Target, the putative N-acetyltransferase YjaB from Vibrio: MYIKKAEVEDIEKIIELVVEVARHDIFPGLTEEGQAYFLSVVANEVRVSVLGADYQSVKLVIDGQLLGFAAIKKGHYITKLFVAGCIQGCGIGRKLLDHLISEFVTSETLALKASPNAVAFYQANGFSIEGQEEEINGIRYIPMKRVLSEMTQRAG

Starting design, an 88-residue minibinder: GREIVEESVEKAEKLLEKFKGKKNYEIVFALYNESGDEDDDGLYVGLYIQEYPGDDYFPLKPYFVEARLPKEEAEELYNRIKKLVEKL

A model of the two together, with the target as the first chain:
Amino acid sequence: MYIKKAEVEDIEKIIELVVEVARHDIFPGLTEEGQAYFLSVVANEVRVSVLGADYQSVKLVIDGQLLGFAAIKKGHYITKLFVAGCIQGCGIGRKLLDHLISEFVTSETLALKASPNAVAFYQANGFSIEGQEEEINGIRYIPMKRVLSEMTQRAG
Amino acid sequence: GREIVEESVEKAEKLLEKFKGKKNYEIVFALYNESGDEDDDGLYVGLYIQEYPGDDYFPLKPYFVEARLPKEEAEELYNRIKKLVEKL
């Protein structure tokens, strides 16, 4: 198992991972409109996360298979965190999160908007709910925040 | 071909004009090669714009101009669109 920077040649496999995970974990809580919207934007969102100068993104690979993806924007906002269903519940989501924090976070706080199915995971990892559930184009999100240490040096 | 280059420049110009003076959007512009086929030496030129509904966390509608071209044409297209992006 390794975690490394996501590369351009990974984009198609990352899209496949994100869609497969979303179909199982996210789509049951969405309307058909929300599912269609998710599918209409996911490719663009992954390309932006891998190609954009303000983003840092990583892949998790086990036995040559891409099984995880995470991305952070401007050192404080987590835009994506996805783990293949076959390895969920093995602490891999936490490992990806810890990797983002140790390598890329430059702020005293982290922010994200969680799908409802992921709220418990983020709460277990020190995030608190910061606002009411939002719905945009049939996609449901809950804003969450985590306060980190005030130290100017990265934990590491 | 050159026809694709000229069409892509025109599309990029129109798209960028749509966002002139707007606040809640993000531009990503790249020249890249997706992995896969070793016999395939084409490059992508991609201009990707995400519009947000006053919150930069939730993209609305994807806007993009994307072309896959032989290297020399891709580099030409990239340089021409780069100039348009820099004027925005």
């Amino acid at each position: 198992m390794y975690i490394k920077k996501a590369e351009v040649e990974d984009i198609e496999k990352i899209i496949e991972l994100v869609v497969e995970v979303a179909r199982h974990d996210i789509f049951p809580g969405l309307t058909e409109e929300g599912q269609a919207y998710f599918l209409s934007v996911v490719a663009n969102e992954v390309r932006v996360s891998v190609l954009g100068a303000d983003y840092q993104s990583v892949k998790l690979v086990i036995d040559g298979q891409l099984l995880g993806f995470a991305a952070i924007k401007k050192g404080h906002y987590i835009t994506k965190l996805f783990v293949a269903g076959c390895i969920q519940g093995c602490g891999i989501g936490r490992k990806l999160l810890d990797h983002l924090i140790s390598e890329f976070v430059t702020s005293e706080t982290l922010a994200l908007k969680a799908s409802p199915n992921a709220v418990a995971f983020y709460q277990a990892n020190g995030f608190s709910i910061e606002g009411q559930e939002e719905e945009i184009n049939g996609i449901r999100y809950i804003p969450m925040k985590r306060v980190l240490s005030e130290m100017t040096q990265r934990a590491g | 071909g050159r026809e694709i280059v000229e069409e892509s420049v025109e599309k990029a110009e129109k798209l960028l004009e749509k966002f002139k003076g707007k606040k809640n959007y993000e531009i990503v512009f790249a020249l890249y090669n997706e992995s896969g086929d070793e016999d395939d030496d084409g490059l992508y030129v991609g201009l990707y714009i995400q519009e947000y509904p006053g919150d930069d966390y939730f993209p609305l509608k994807p806007y993009f101009v994307e072309a896959r071209l032989p290297k020399e044409e891709a580099e030409e297209l990239y340089n021409r669109i780069k100039k348009l992006v820099e004027k925005l």

The site on the target combined helical residues, including N44, E45, R47, V48 and L51, with neighbouring strands and loops bearing Y55, K73, Y77, K113 and I136. The binder's three strands lay mainly against the helical part, with V28 and A30 packed on target L51, while its loop around Y57 and F58 reached target Y77 and K113. All structures and outcomes here were computed predictions, and none was measured in a laboratory.

Each trial was made on the reference, meaning the best design up to that point, and compared with it.

## Trial 1: P62M

The predicted affinity for P62M was greatly improved. In the binder's third strand, proline had packed against target V41 and N44, whereas methionine lay against N44 and E45. Elsewhere, binder Y48 gained packing on target V48, and binder Q50 formed a hydrogen bond to target Y55. Methionine is flexible and, unlike proline, has a backbone NH, so it may have suited the strand better and let nearby residues settle. This design became the reference.

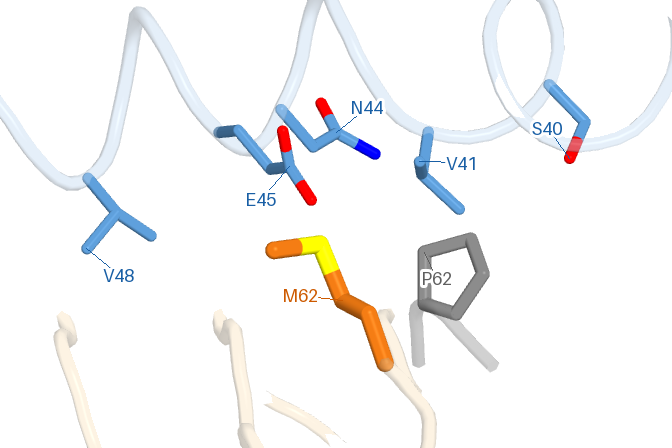
P62M beside target V41, N44 and E45, with the old side chain in gray, the new one in orange and target residues in blue. Dashes in these pictures mark polar contacts in a single prediction; only those that persist from model to model count as bonds in the text.

## Trial 2: F64W

After F64W, the modelled complex stayed about as stable as before. Both phenylalanine and tryptophan packed on target N44 from the third strand, and the larger ring found no new partner. The swap was not kept.

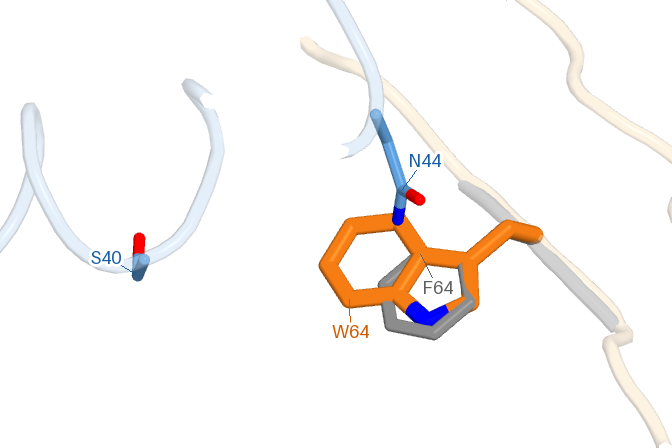
F64W near target S40 and N44.

## Trial 3: V28P and Y57K

With V28P and Y57K, predicted binding came out far weaker than for the reference. Binder V28 had rested on target V48, L51 and G52, and binder Y57 on target K73, K74, H76 and Y77. The variant could not be placed reliably, so its contacts were unknown. Proline may have disrupted the first strand, or the new lysine may have been repelled by the target's lysines. Both swaps were dropped.

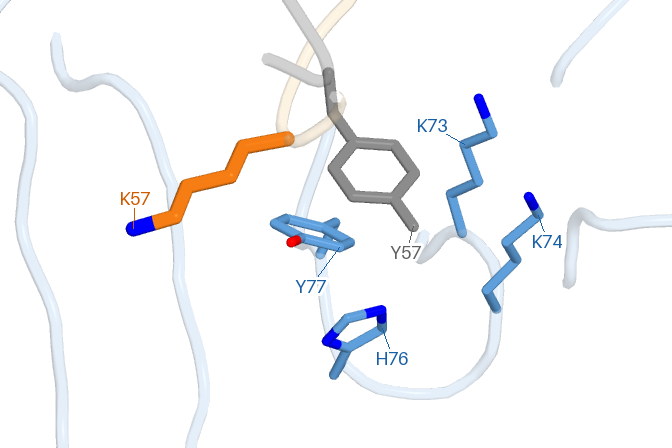
Y57K among target K73, K74, H76 and Y77.

## Trial 4: Q50W and F64S

Q50W with F64S severely compromised the predicted affinity. In the second strand, tryptophan gave up glutamine's hydrogen bond to target Y55 and packed on target E45 and V48 instead. Serine at 64 hardly reached target N44, which phenylalanine had covered. Either loss could have been responsible, and neither swap was kept.

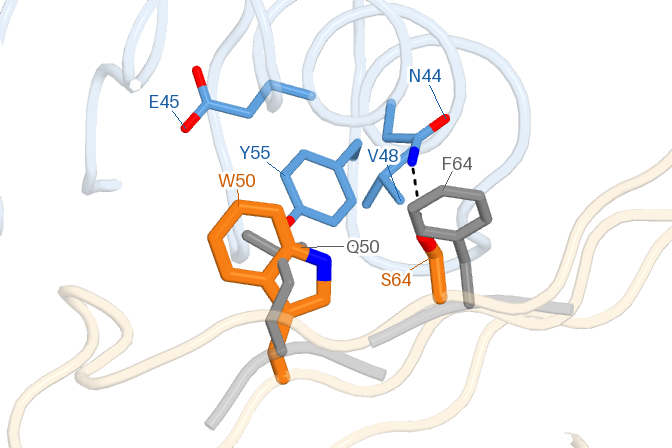
Q50W and F64S with target N44, E45, V48 and Y55.

## Trial 5: Y57E

Y57E left the computed strength of the complex about the same. Glutamate preserved this loop position's packing on target H76 and Y77, and added a salt bridge to K73 and a hydrogen bond to H76. These polar bonds may simply have offset the ring's lost packing on K73 and K74. The reference kept its tyrosine.

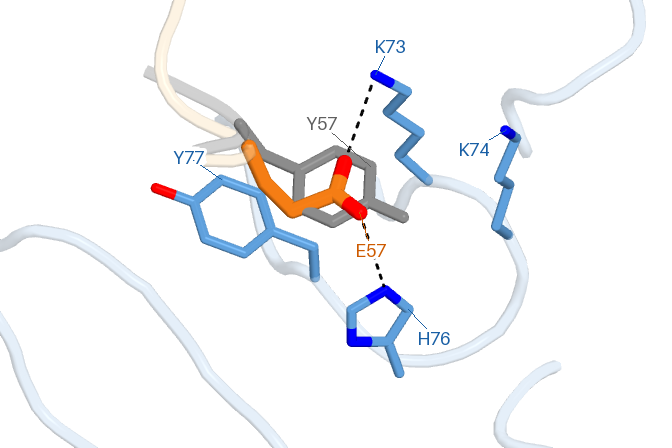
Y57E facing target K73, K74, H76 and Y77.

## Trial 6: L60I

With L60I, expected binding was about equal to that of the reference. The backbone hydrogen bond from this third-strand position to target N137 survived, and isoleucine added packing on target I136. Binder M62 also reached target V41, while binder E26 lost its packing on target Y55. These shifts brought no net benefit, and leucine stayed.

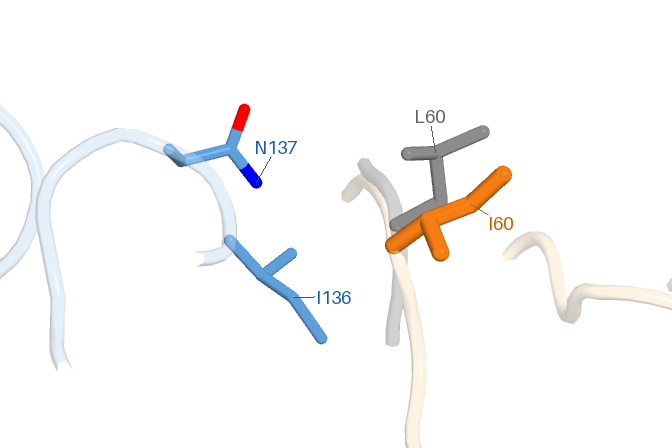
L60I next to target I136 and N137.

## Trial 7: Y52F

Predicted affinity was essentially unaltered by Y52F. Removing the hydroxyl from this loop residue cost a hydrogen bond to target K73, which phenylalanine only grazed. Binder E26 exchanged its contacts with target Y55 for a salt bridge to K74, and binder Y57 gained a hydrogen bond to target H76, perhaps compensating. The swap was set aside.

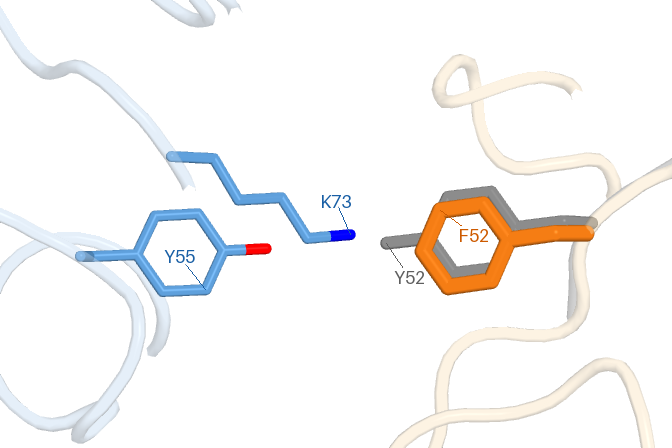
Y52F near target Y55 and K73.

## Trial 8: K61Y and E66Y

With K61Y and E66Y in the third strand, the modelled complex held much as before. Lysine had only brushed target Y37, and its replacement found no lasting partner. Tyrosine at 66 gave up the salt bridge to target R47, barely meeting R47 or N44. Meanwhile, binder Y32 gained packing on target I11, and binder E34 formed a backbone hydrogen bond with target E12. The bridge seemed dispensable in this setting, but neither swap was retained.

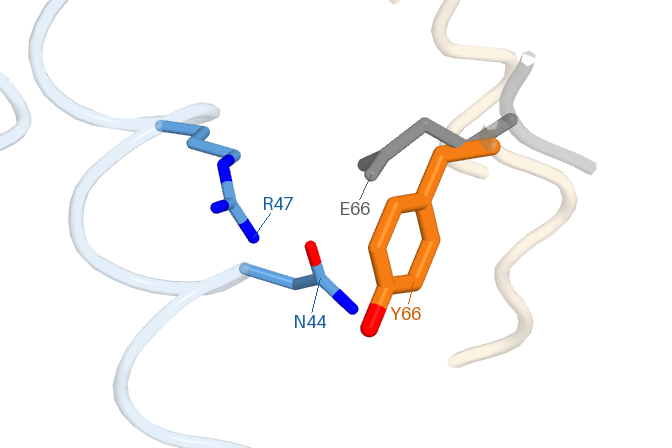
E66Y beside target N44 and R47.

## Trial 9: M62R

With M62R, predicted binding came out weaker than for the reference. Arginine made a salt bridge to target E45 and a hydrogen bond to Y37, and packed on V41 and E45, but it lost methionine's packing on N44. The new bonds may not have repaid the cost of stripping water from a charged group. Of the residues tried here, the long, uncharged methionine fared best, and it stayed.

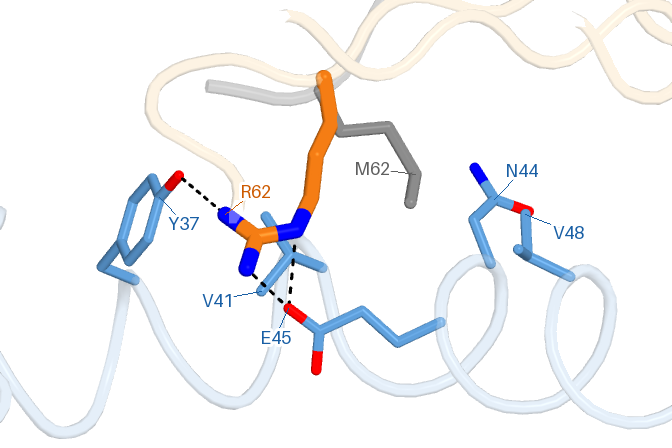
M62R among target Y37, V41, N44, E45 and V48.

## Trial 10: F58E and E66Q

F58E together with E66Q improved the predicted affinity. In the loop, phenylalanine had packed on target K113, I136 and Y141. Glutamate stayed against K113 and formed a hydrogen bond to target Y77. Glutamine at 66 lost the salt bridge to target R47, while binder Y32, E34 and S35 gained contacts around target I11 and E12.

An acid beside a lysine is plausible chemistry, but neither swap was tested alone, so the gain belonged to the pair. Both entered the reference.

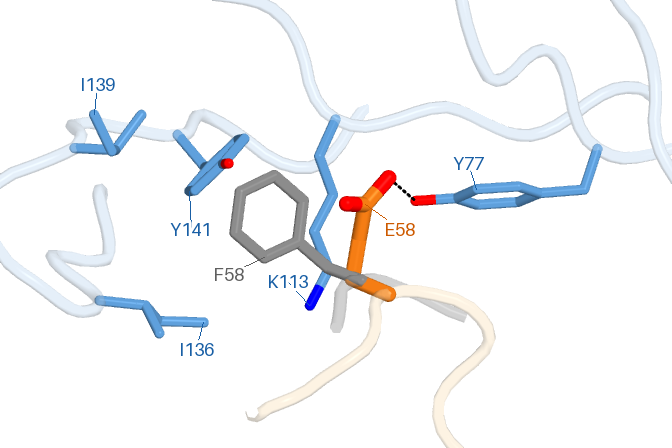
F58E with target Y77, K113, I136 and Y141.

## Trial 11: R68K

Following R68K, the computed complex remained about as strong. Neither side chain at this third-strand position made a persistent contact with the target, and the charge was conserved. Arginine was retained.

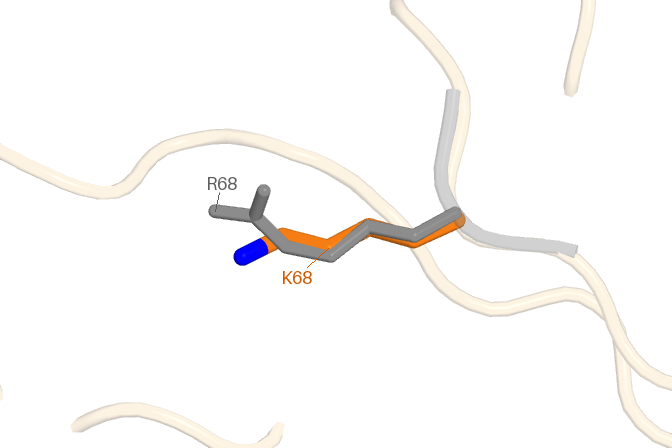
R68K, with no target residue close enough to be drawn.

## Trial 12: A30M

With A30M, expected binding fell below that of the reference. Methionine packed on target L51 from the first strand, as alanine had, but binder V28 lost its own contact with L51. Binder Y32 and E34 also lost contacts with target I11 and E12. The larger side chain probably pushed the strand off a close fit, and it was discarded.

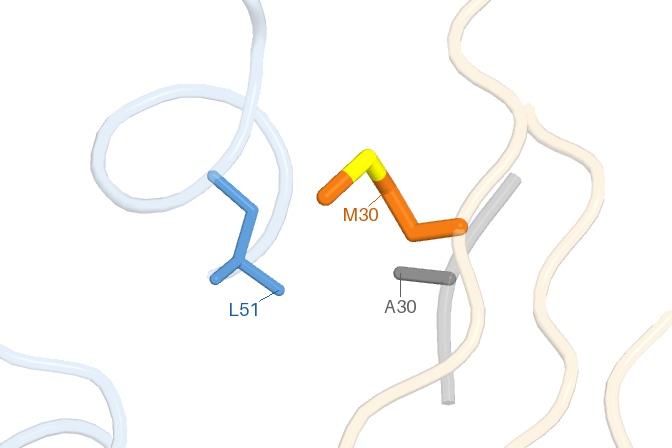
A30M against target L51.

## Trial 13: E26W and Q66L

Predicted affinity for E26W with Q66L was badly compromised. Binder E26, in the first strand, had formed a salt bridge to target K73 despite lying near the like-charged D54. Binder Q66 had made only glancing contact with target N44 and R47. No dependable binding arrangement emerged for the variant. Losing the bridge was a possible cause, though leucine could not be ruled out, and both swaps were dropped.

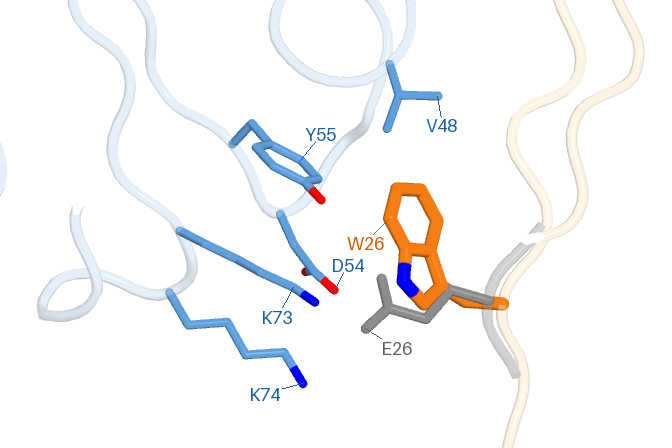
E26W, overlaid on the reference's pose, near target D54, Y55, K73 and K74.

## Trial 14: E26R and L60H

Owing to E26R and L60H, the modelled complex weakened sharply. Again the binder's position was too uncertain to read contacts from. Arginine might have paired with target D54, but it also brought positive charge toward K73 and K74. Histidine could have disturbed the backbone hydrogen bond from binder position 60 to target N137. Both variants lacking E26 fared poorly, which suggested that the acid mattered, although each carried a second swap. The reference was unchanged.

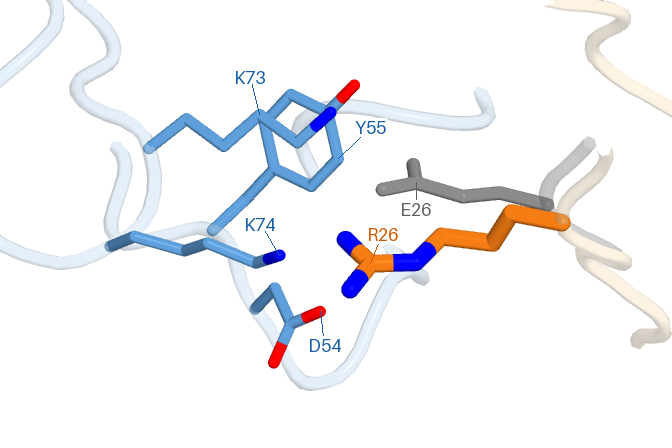
E26R, overlaid on the reference's pose, near target D54, Y55, K73 and K74.

## Trial 15: Y44N and Y57E

With Y44N and Y57E, predicted binding came out stronger than for the reference. Binder Y44, in the second strand, had just skimmed target R47, and asparagine made no regular contact. Glutamate at 57 kept the packing on target H76 and Y77, and added a salt bridge and a backbone hydrogen bond to K73, plus a hydrogen bond to H76. The contacts around target I11 and E12 gained in trial 10 were lost.

Y57E alone had made little difference on an earlier reference, so the gain may have depended on Y44N or on the swaps adopted since. Both swaps were kept.

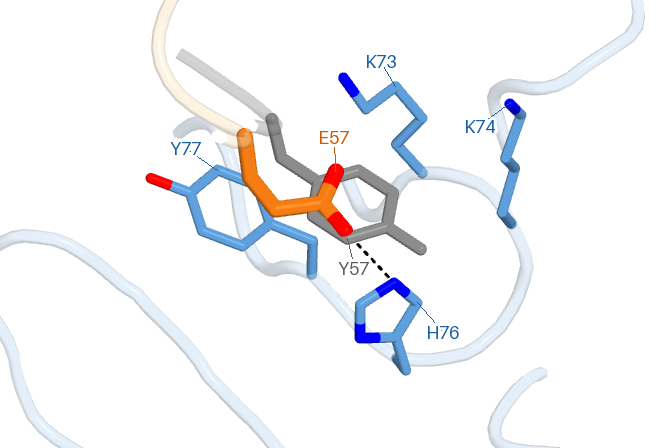
Y57E alongside target K73, K74, H76 and Y77.

## What the target wants

The best design overall carried Y44N, Y57E, F58E, P62M and E66Q. It had a confidently modelled interface and was predicted to bind far better than the starting design.

Final sequence: GREIVEESVEKAEKLLEKFKGKKNYEIVFALYNESGDEDDDGLNVGLYIQEYPGDDEEPLKMYFVQARLPKEEAEELYNRIKKLVEKL

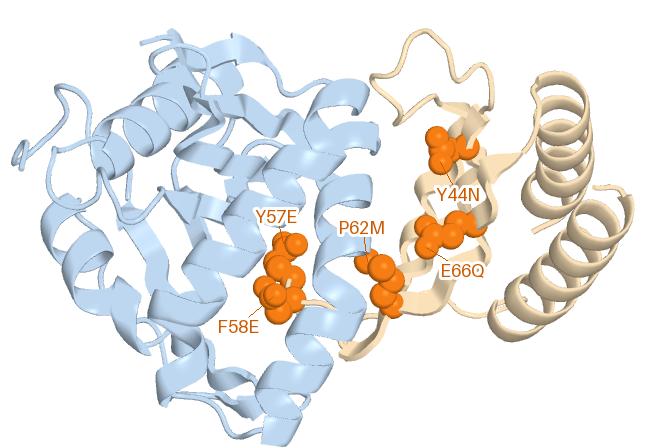
The final complex, with the target in pale blue, the binder in pale orange and side chains that differ from the start as orange spheres.

Along the target's helical face, the predictions favored close, largely uncharged packing. That meant compact V28 and A30 against target L51, binder Y32 on target V8 and L51, and binder Y48 on target N44, R47 and V48. They also favored methionine at binder position 62 over target N44 and E45, with an aromatic ring at 64 beside it.

Around the target's lysines, the best design presented acids: E26 and E57 toward target K73, and D56 and E58 toward target K113. Binder Q50 supplied a hydrogen bond to target Y55, and the backbone of binder L60 another to target N137. Binder E34 paired with target R47, while the bridge from position 66 appeared optional.

The predictions argued against extra bulk at binder position 30 and arginine at 62, even with its salt bridge. From paired swaps, and so less certainly, they also disfavored replacing E26, putting proline at 28 or lysine at 57, and giving up Q50 together with the ring at 64.